Q: The target is the regulatory protein RecX: MLTDRFRKALNYSFLLLKYRLRTTKEIKERLKKKRFEDSVIEKVIEYLQEHNYINDREFAYTFIKEKLERGFGIKKVISDLKRLGIHHSLAEEVLEEAKKEFNQQKILRRLIAKLYRRYKDKKKKREKIIRYLLQRGFSYDEILRYLEEDENRFIEE

The starting minibinder is: MSRYRLKMFAQLAKVALPQIILQLESAGEDERPKIIEDFLDTMKSNVRRFKSGESFFDPDFPDDIED

Backbone model:
């Protein structure tokens, strides 16, 4: 038989989930902030997981795909998942799975081309582009590889 | 690209039905029309977000989204 506290906590959890996807950690933290008891929180989390209203693996998979498509690098995406309560081992496992369906090279080239157009009349545009991409979580070696490719293409026509 | 966005949209819709059921079960008769209207507004908002390409994960959304 469901308690009144359980129903209130579950309703609040559904209110949170109907606006955006959330991890188990995010729901727990919001329920604690609303001063629900730990025993109630545990029951709500179990209910949400059992019915697949939350699923940290599915969250991580779709999060990785969206962030990579939006031009974020792996370092930032993994860091964000850790902050959201996704264990590093799960994040790495899901990353390898998501990468199989993804052409990150094509997305990075598209982003670099946009940045060249944004900075075409700016001094130190190469340095600005590198800084921008580092902030988005790309590695330095990765950035330099693609910058050299694009510069050669513009020279060769 | 749209496949995972369709999955995310469907997940938001999946949650909305049990949520409105809980609200209606605990509501007084005078509150129910507003609850139904708010449900429809939420569905319209999610369709708009899906069509616009807006993120369903965006960290820039405030964590304190109101009722």
């Amino acid at each position: 038989m469901l308690t009144d506290r359980f129903r209130k906590a579950l309703n609040y959890s559904f209110l949170l989930l109907k606006y955006r996807l959330r991890t188990t950690k995010e729901i727990k933290e919001r329920l604690k902030k609303k001063r629900f008891e730990d025993s109630v929180i545990e029951k709500v989390i179990e209910y949400l997981q059992e019915h697949n209203y939350i699923n940290d693996r599915e969250f991580a998979y779709t999060f990785i795909k969206e962030k990579l498509e939006r031009g974020f690098g792996i370092k930032k995406v993994i860091s964000d998942l850790k902050r959201l309560g996704i264990h590093h081992s799960l994040a790495e496992e899901v990353l390898e799975e998501a990468k199989k369906e993804f052409n990150q090279q094509k997305i990075l080239r598209r982003l670099i081309a946009k940045l060249y157009r944004r900075y075409k009349d700016k001094k130190k545009k190469r340095e600005k582009i590198i800084r921008y991409l580092l902030q988005r979580g790309f590695s330095y070696d990765e950035i330099l590889r693609y910058l050299e490719e694009d510069e050669n293409r513009f020279i060769e026509e | 690209m749209s496949r995972y966005r369709l999955k995310m949209f469907a997940q938001l819709a999946k949650v909305a039905l049990p949520q409105i059921i809980l609200q209606l079960e605990s509501a007084g008769e005078d509150e129910r029309p507003k609850i139904i209207e708010d449900f429809l507004d939420t569905m319209k908002s999610n369709v708009r977000r899906f069509k616009s390409g807006e993120s369903f994960f965006d960290p820039d959304f405030p964590d304190d989204i109101e009722d």

A: All structures and changes in binding described here are predicted, not measured.

Q: In helix 1, binder K14 hydrogen-bonds to the backbone of target H51 and rests against target Y53. What does K14D do?

A: Predicted affinity is about the same, so the starting design remains the baseline, the best design so far. The short aspartate loses the hydrogen bond and only grazes target Y53, which suggests that the lysine's contacts contribute little.

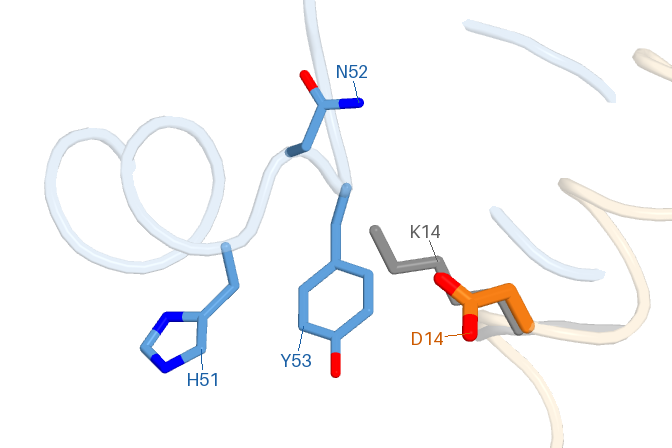
K14D beside target H51, N52 and Y53, with the old side chain in gray, the new one in orange and target residues in blue. In every panel, a dashed line is a polar contact in that particular model; the description keeps to bonds found in a majority of the models.

Q: What about R3N/D64L? Binder R3 in helix 1 has no stable contact with the target, and binder loop residue D64 just brushes target R30.

A: The calculation is indifferent, and the baseline stays. Neither new residue holds a target contact, so both edits probably lie outside the working interface.

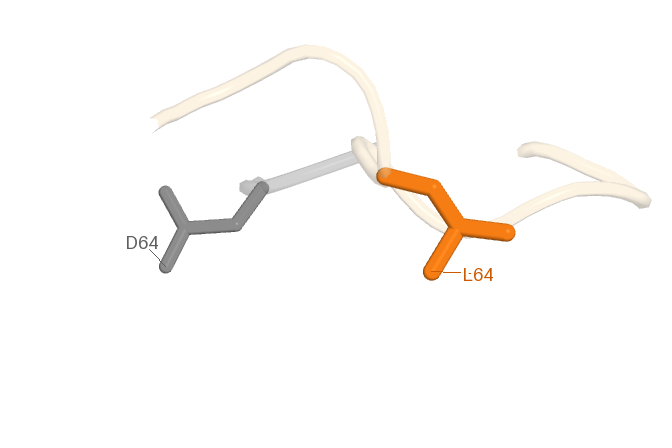
D64L, with the old binder laid onto the new pose and no target residue near enough to draw.

Q: Binder N46 in helix 2 hydrogen-bonds to the backbone of target K18, while binder I65, in a loop, hardly reaches target R30. How does N46K/I65L fare?

A: This mutant is expected to be a weaker binder and is dropped. The lysine keeps the backbone bond and leans on target K18, and the leucine finds target L15 and Y19. The backbone of binder F56 gains a hydrogen bond to target E66, but binder R49 loses its bond to the backbone of target Y19. That loss, or added positive charge beside target K18, could be responsible, though the edits cannot be judged separately.

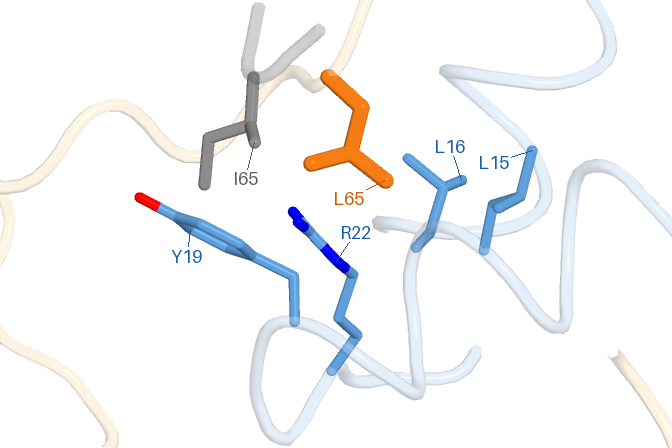
I65L with target L15, L16, Y19 and R22.

Q: And M1N/K14T? Binder M1 has no lasting contact at the chain's tip, and K14 again starts against target H51 and Y53.

A: Predicted affinity holds level, and neither edit is kept. Threonine only skims target Y53, and binder Q19 and L22 lose contacts with target N11. As with aspartate, position 14 appears tolerant.

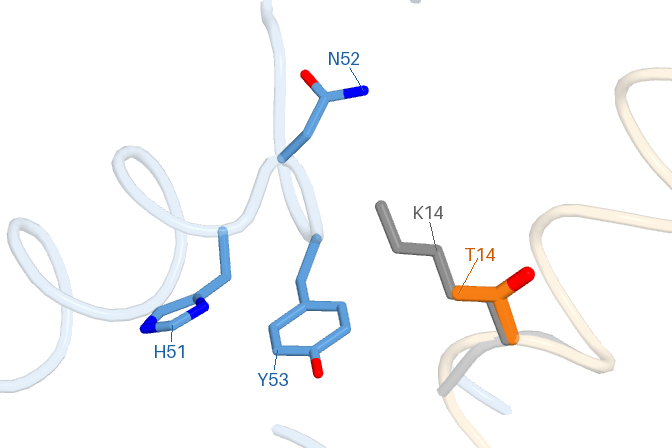
K14T near target H51, N52 and Y53.

Q: Binder Q11 in helix 1 lies against target L21 and hydrogen-bonds to the backbone of target N52 and Y53. What happens with Q11D?

A: The calculation has no real preference, so the baseline stands. Aspartate gives up those contacts and sits near the like charge of target E58. However, binder K7 forms a salt bridge with that glutamate, and binder F56 gains a backbone-to-backbone hydrogen bond with target L21. The gains may offset the losses.

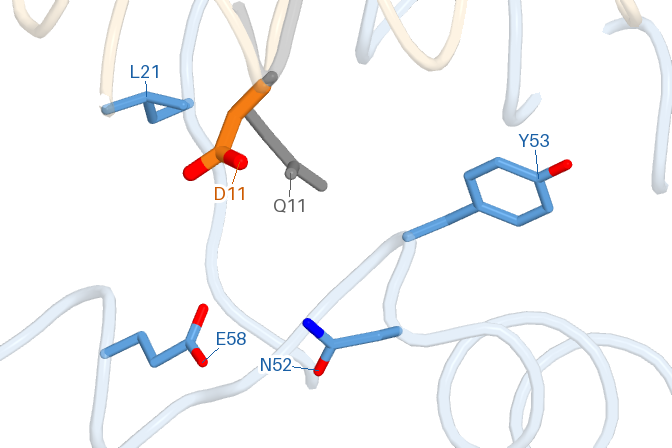
Q11D among target L21, N52, Y53 and E58.

Q: Binder loop residue S55 hydrogen-bonds to target E66, while the binder's own E66, in its tail, has no steady partner. What comes of S55A/E66R?

A: Predicted affinity falls, and the pair is discarded. Alanine has no hydroxyl to donate a hydrogen bond and only brushes target E66 and R70, while the arginine finds no partner. The missing serine bond is the likelier cause, although the tail's charge reversal may contribute.

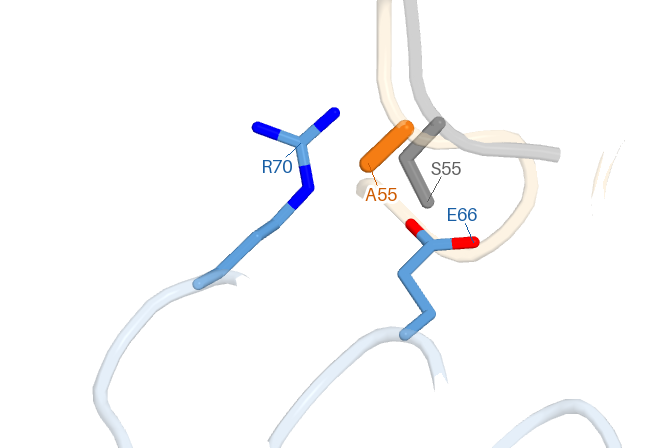
S55A beside target E66 and R70.

Q: How about M1H/L22E? Binder M1 is unengaged, and binder L22 in helix 1 nestles against target L10, N11 and F14.

A: These edits are expected to hurt and are left behind. Histidine makes only glancing contact with target E69, as does glutamate with target N11. Binder Q19 also loses its hydrogen bonds to target N11 and K18 and its contact with target L15. A carboxylate probably suits this largely nonpolar patch poorly.

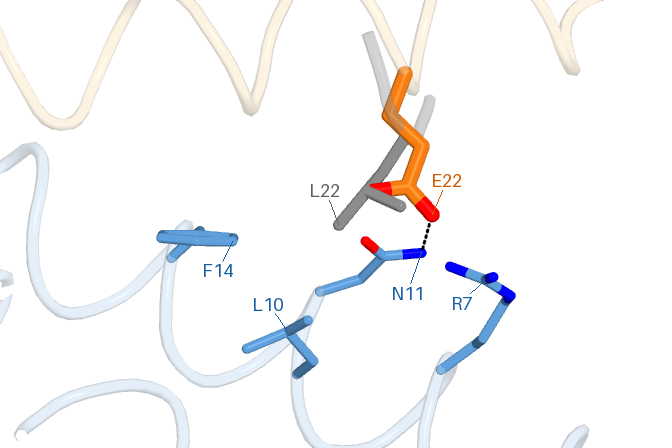
L22E with target R7, L10, N11 and F14.

Q: Binder Q23 in helix 1 grazes target N11, and binder loop residue P62 holds no contact. What does Q23S/P62D do?

A: Predicted affinity rises, and this mutant becomes the baseline. Serine hydrogen-bonds to target N11, while aspartate forms salt bridges with target R20 and R22. The shorter polar side chain may meet the asparagine more neatly, and an acid complements the arginines. Either edit or both could account for the gain.

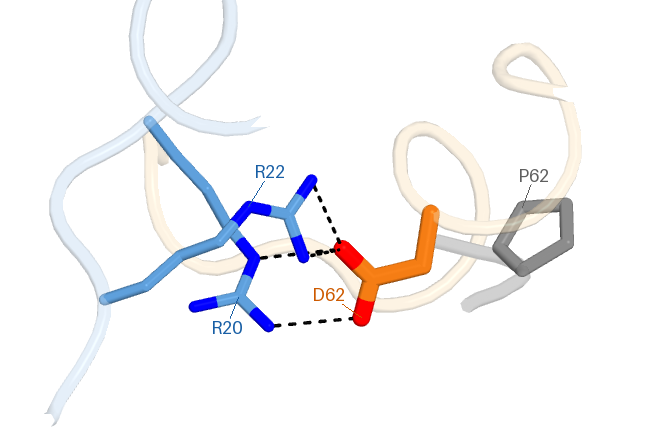
P62D beside target R20 and R22.

Q: In helix 1, binder V15 sits against target F14, L17 and K18, and binder L22 against target L10, N11 and F14. What about V15F/L22Y?

A: The pair is strongly disfavored by the calculation and is not kept. Phenylalanine contacts target L21 and Y53 instead, and tyrosine only skims target R7, L10 and N11. Binder M8 leaves target L21, and binder Q11 loses its bonds to the target backbone. Added bulk at either position may push the helix out of its seat.

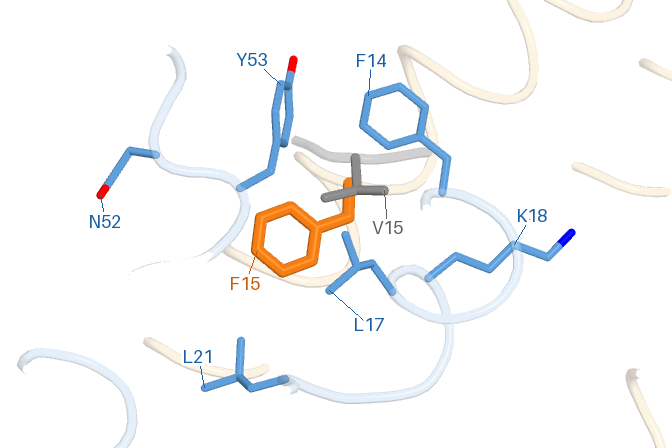
V15F among target F14, L17, K18, L21, N52 and Y53.

Q: Binder L12 in helix 1 now lies along target K18, Y19 and R20. How does L12P turn out?

A: It is expected to be a weaker binder, so leucine stays. Proline retains only the contact with target K18. Binder M8 leaves target L21, and binder Q11 loses its bond to target N52. Binder K14 switches its bond from the backbone of target H51 to that of N52, and binder Y4 gains target T62. Proline lacks the amide hydrogen a helix relies on, so distortion may compound the lost packing.

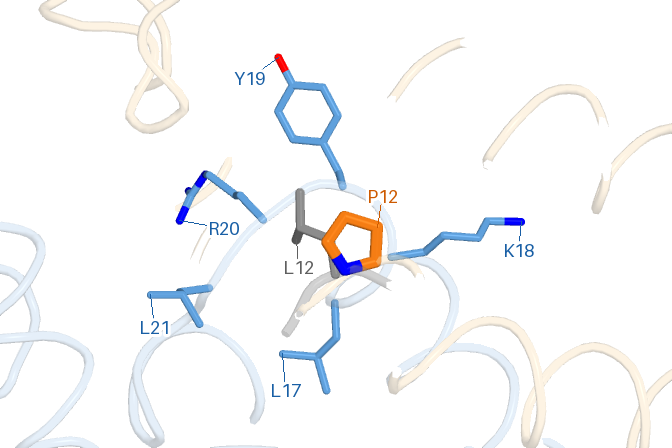
L12P alongside target L17, K18, Y19, R20 and L21.

Q: Also in helix 1, binder P18 touches target F14 and Y53. Binder Q19 contacts target F14, L15 and K18 and hydrogen-bonds to target N11 and K18. What follows from P18Q/Q19H?

A: The calculation favors this mutant, making it the new baseline. Glutamine keeps the proline's partners. Histidine fits against target N11, F14, L15 and K18 and hydrogen-bonds to that lysine, as binder T42 now does too. Removing proline may steady the helix, and the histidine ring may fill its site better, but neither effect is isolated.

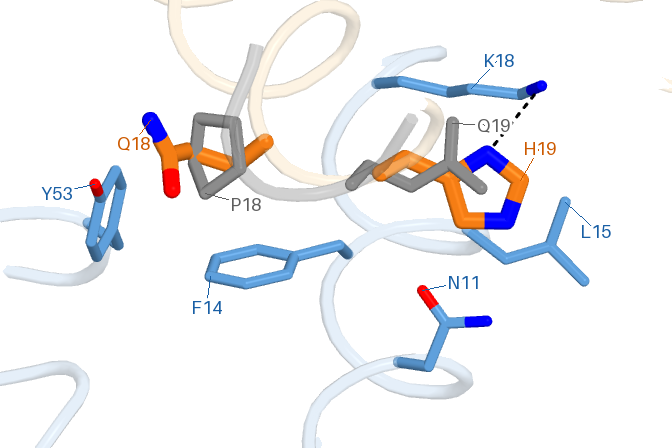
Q19H and P18Q with target N11, F14, L15, K18 and Y53.

Q: What does S55K do to the binder's loop, where serine hydrogen-bonds to target E66?

A: Predicted affinity falls sharply, and serine is retained. Lysine lies against target E66 and forms a salt bridge with it, and binder P59 gains target L84, so the contacts do not explain the drop. Taken with the alanine mutant, the result suggests that this spot prefers a small hydrogen-bonding side chain.

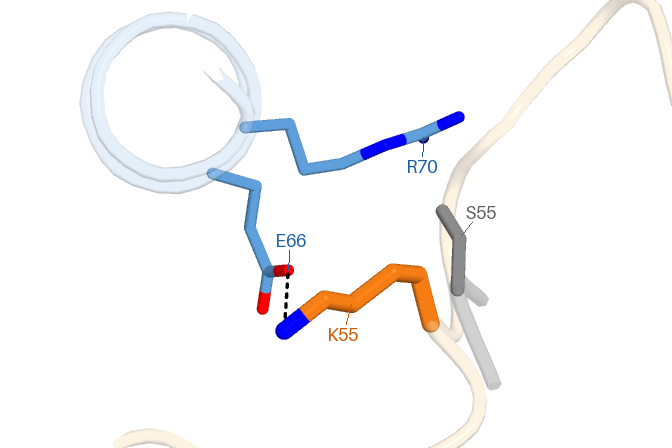
S55K near target E66 and R70.

Q: Binder L12 contacts target K18, Y19 and R20, and binder R49 in helix 2 hydrogen-bonds to the backbone of target Y19. What about L12I/R49K?

A: Conservative as they look, the edits are expected to hurt, and the baseline stays. Lysine preserves the backbone bond, while isoleucine keeps target K18 and R20 but loses Y19. Branching closer to the backbone may fit position 12 less well, though the loss of arginine could also matter.

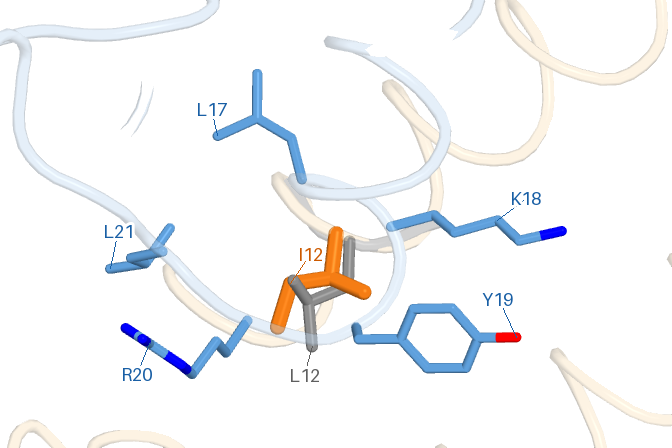
L12I with target L17, K18, Y19, R20 and L21.

Q: And H19T? Binder H19 meets target N11, F14, L15 and K18, with a hydrogen bond to the lysine.

A: This mutant is expected to be a much weaker binder and is set aside. Threonine reaches only target F14, and binder L22 loses touch with target N11. Position 19 seems to need enough reach to span the site and bond to target K18, which both glutamine and histidine offer.

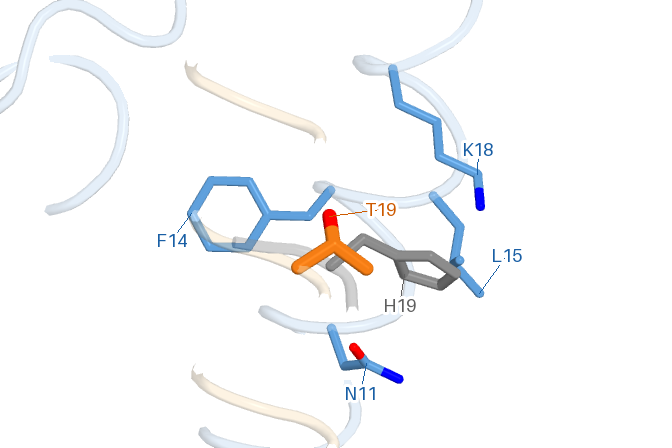
H19T beside target N11, F14, L15 and K18.

Q: In the binder's loop, E54 brushes target R70, and F57 is surrounded by target L21, F59, T62, F63 and E66. How does E54K/F57N fare?

A: Predicted affinity is essentially unchanged, so neither edit is adopted. Lysine still only grazes target R70, while asparagine stays against target F59 and F63 and hydrogen-bonds to target T62. Elsewhere, binder Y4 trades target E66 and E69 for Y61, binder Q11 loses a hydrogen bond, and binder A16 and F56 gain contacts. These rearrangements may compensate for the missing ring.

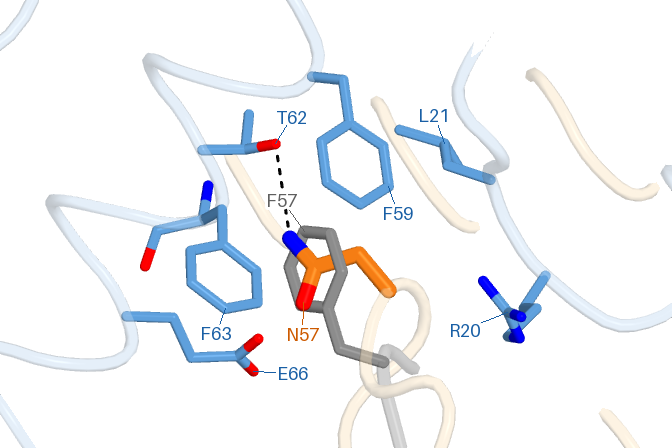
F57N among target R20, L21, F59, T62, F63 and E66.

Q: Binder V15 in helix 1 now touches target F14, L17, K18 and Y53. What is the effect of V15A?

A: The edit is expected to help and joins the baseline. Alanine touches just target L17 and K18, and binder Q11 loses its bond to the backbone of target Y53. In exchange, binder A16 reaches target K18, and binder F56 makes a backbone-to-backbone bond with target L21. A smaller side chain may let the helix settle closer, consistent with the poor showing of the mutant carrying phenylalanine here.

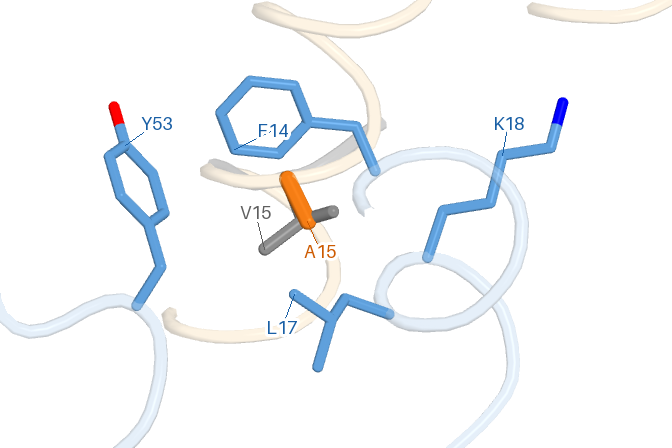
V15A with target F14, L17, K18 and Y53.

Q: What about L12Y, replacing the binder leucine that rests on target K18, Y19 and R20?

A: The calculation strongly disfavors it, and leucine remains. Tyrosine keeps those partners and adds target L21, hydrogen-bonding to its backbone. Yet binder Q11, K14 and F56 lose their bonds to the target backbone at N52, H51 and L21, respectively. The large ring probably gains its local contacts by displacing other parts of the binder.

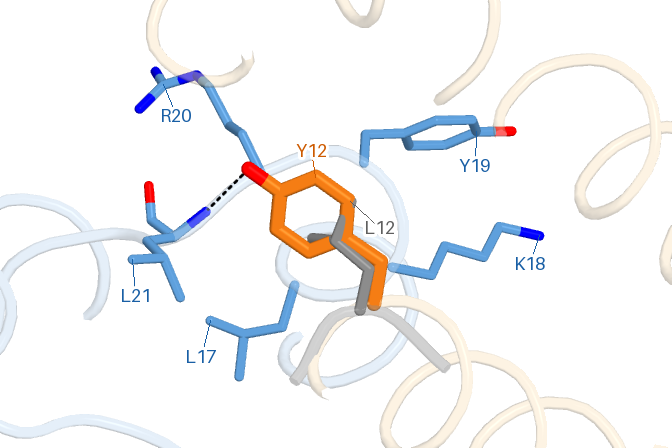
L12Y beside target L17, K18, Y19, R20 and L21.

Q: Binder K14 bonds to the backbone of target H51 and leans on target Y53, while binder loop residue P59 sits against target R20. What does K14R/P59E do?

A: It is expected to bind about as well as the baseline, which stays. Arginine keeps the lysine's contacts and adds a bond to the backbone of target N52, while glutamate scarcely meets target R20. Binder F61 gains target Y19, and binder D63 forms a salt bridge with target R30. These additions bring no clear predicted benefit, in keeping with a permissive position 14.

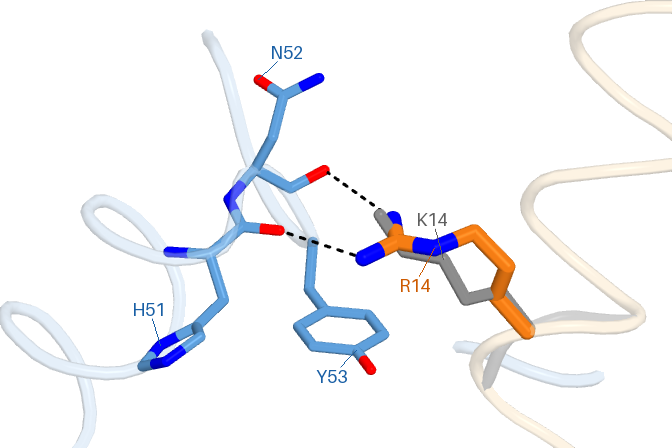
K14R with target H51, N52 and Y53.

Q: Binder A16 in helix 1 touches target K18. How does A16L compare?

A: Predicted affinity hardly moves, and alanine is kept. Leucine rests on the same lysine, while binder T42 loses its hydrogen bond to it. The larger side chain seems to be accommodated without finding a new partner.

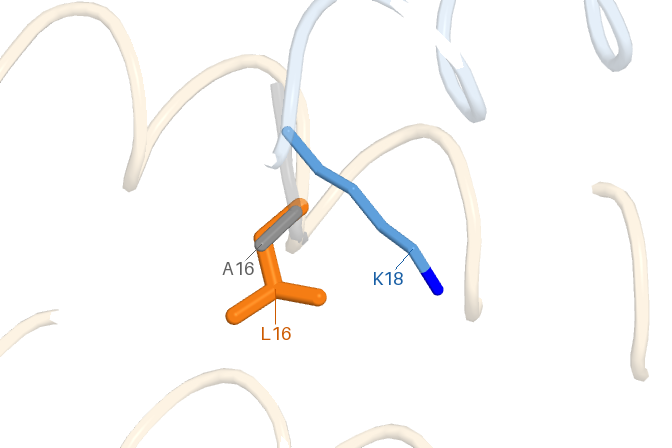
A16L next to target K18.

Q: Which design comes out best overall?

A: It carries V15A/P18Q/Q19H/Q23S/P62D. Its predicted affinity is far above that of the start, and its interface is modelled with confidence. Its sequence is: MSRYRLKMFAQLAKAALQHIILSLESAGEDERPKIIEDFLDTMKSNVRRFKSGESFFDPDFDDDIED

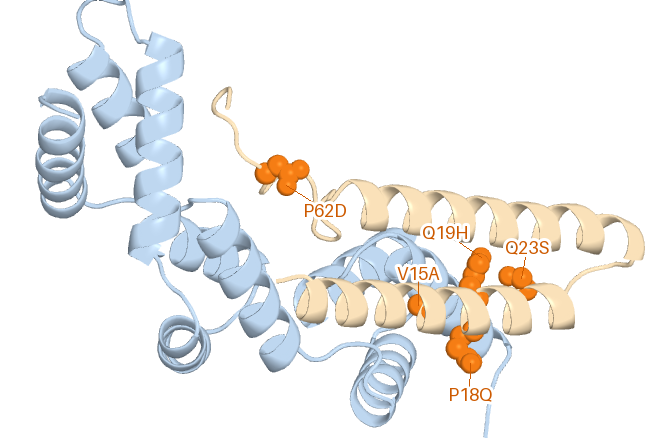
The whole final complex, with the target in pale blue, the binder in pale orange and side chains that differ from the start as orange spheres.

Q: What does this target want from a binder?

A: The predictions favor a helix 1 seated closely against the target stretch from L10 to L21. On the binder, that means leucine at 12, a small residue such as alanine at 15, a polar side chain with histidine's reach at 19, and probably leucine at 22. Target K18 is a hub, contacted by binder L12, A15, A16 and H19 and held from helix 2 by binder D38, T42 and N46. In the binder's loop, the calculation prefers serine at 55, hydrogen-bonded to target E66.

Binder Q18, S23 and D62 are favored only as members of pairs, and D62 ends up bridging to target K67, so its partner is less certain. Binder positions 11, 14, 16 and 57 tolerate the replacements tried.

The predictions argue against proline or tyrosine at binder position 12, threonine at 19 and lysine at 55. Paired edits also cast doubt on isoleucine at 12, aromatics at 15 and 22, an acid at 22 and lysine at 46. Overall, they favor side chains sized to preserve the fit of the whole interface over those that merely add local contacts.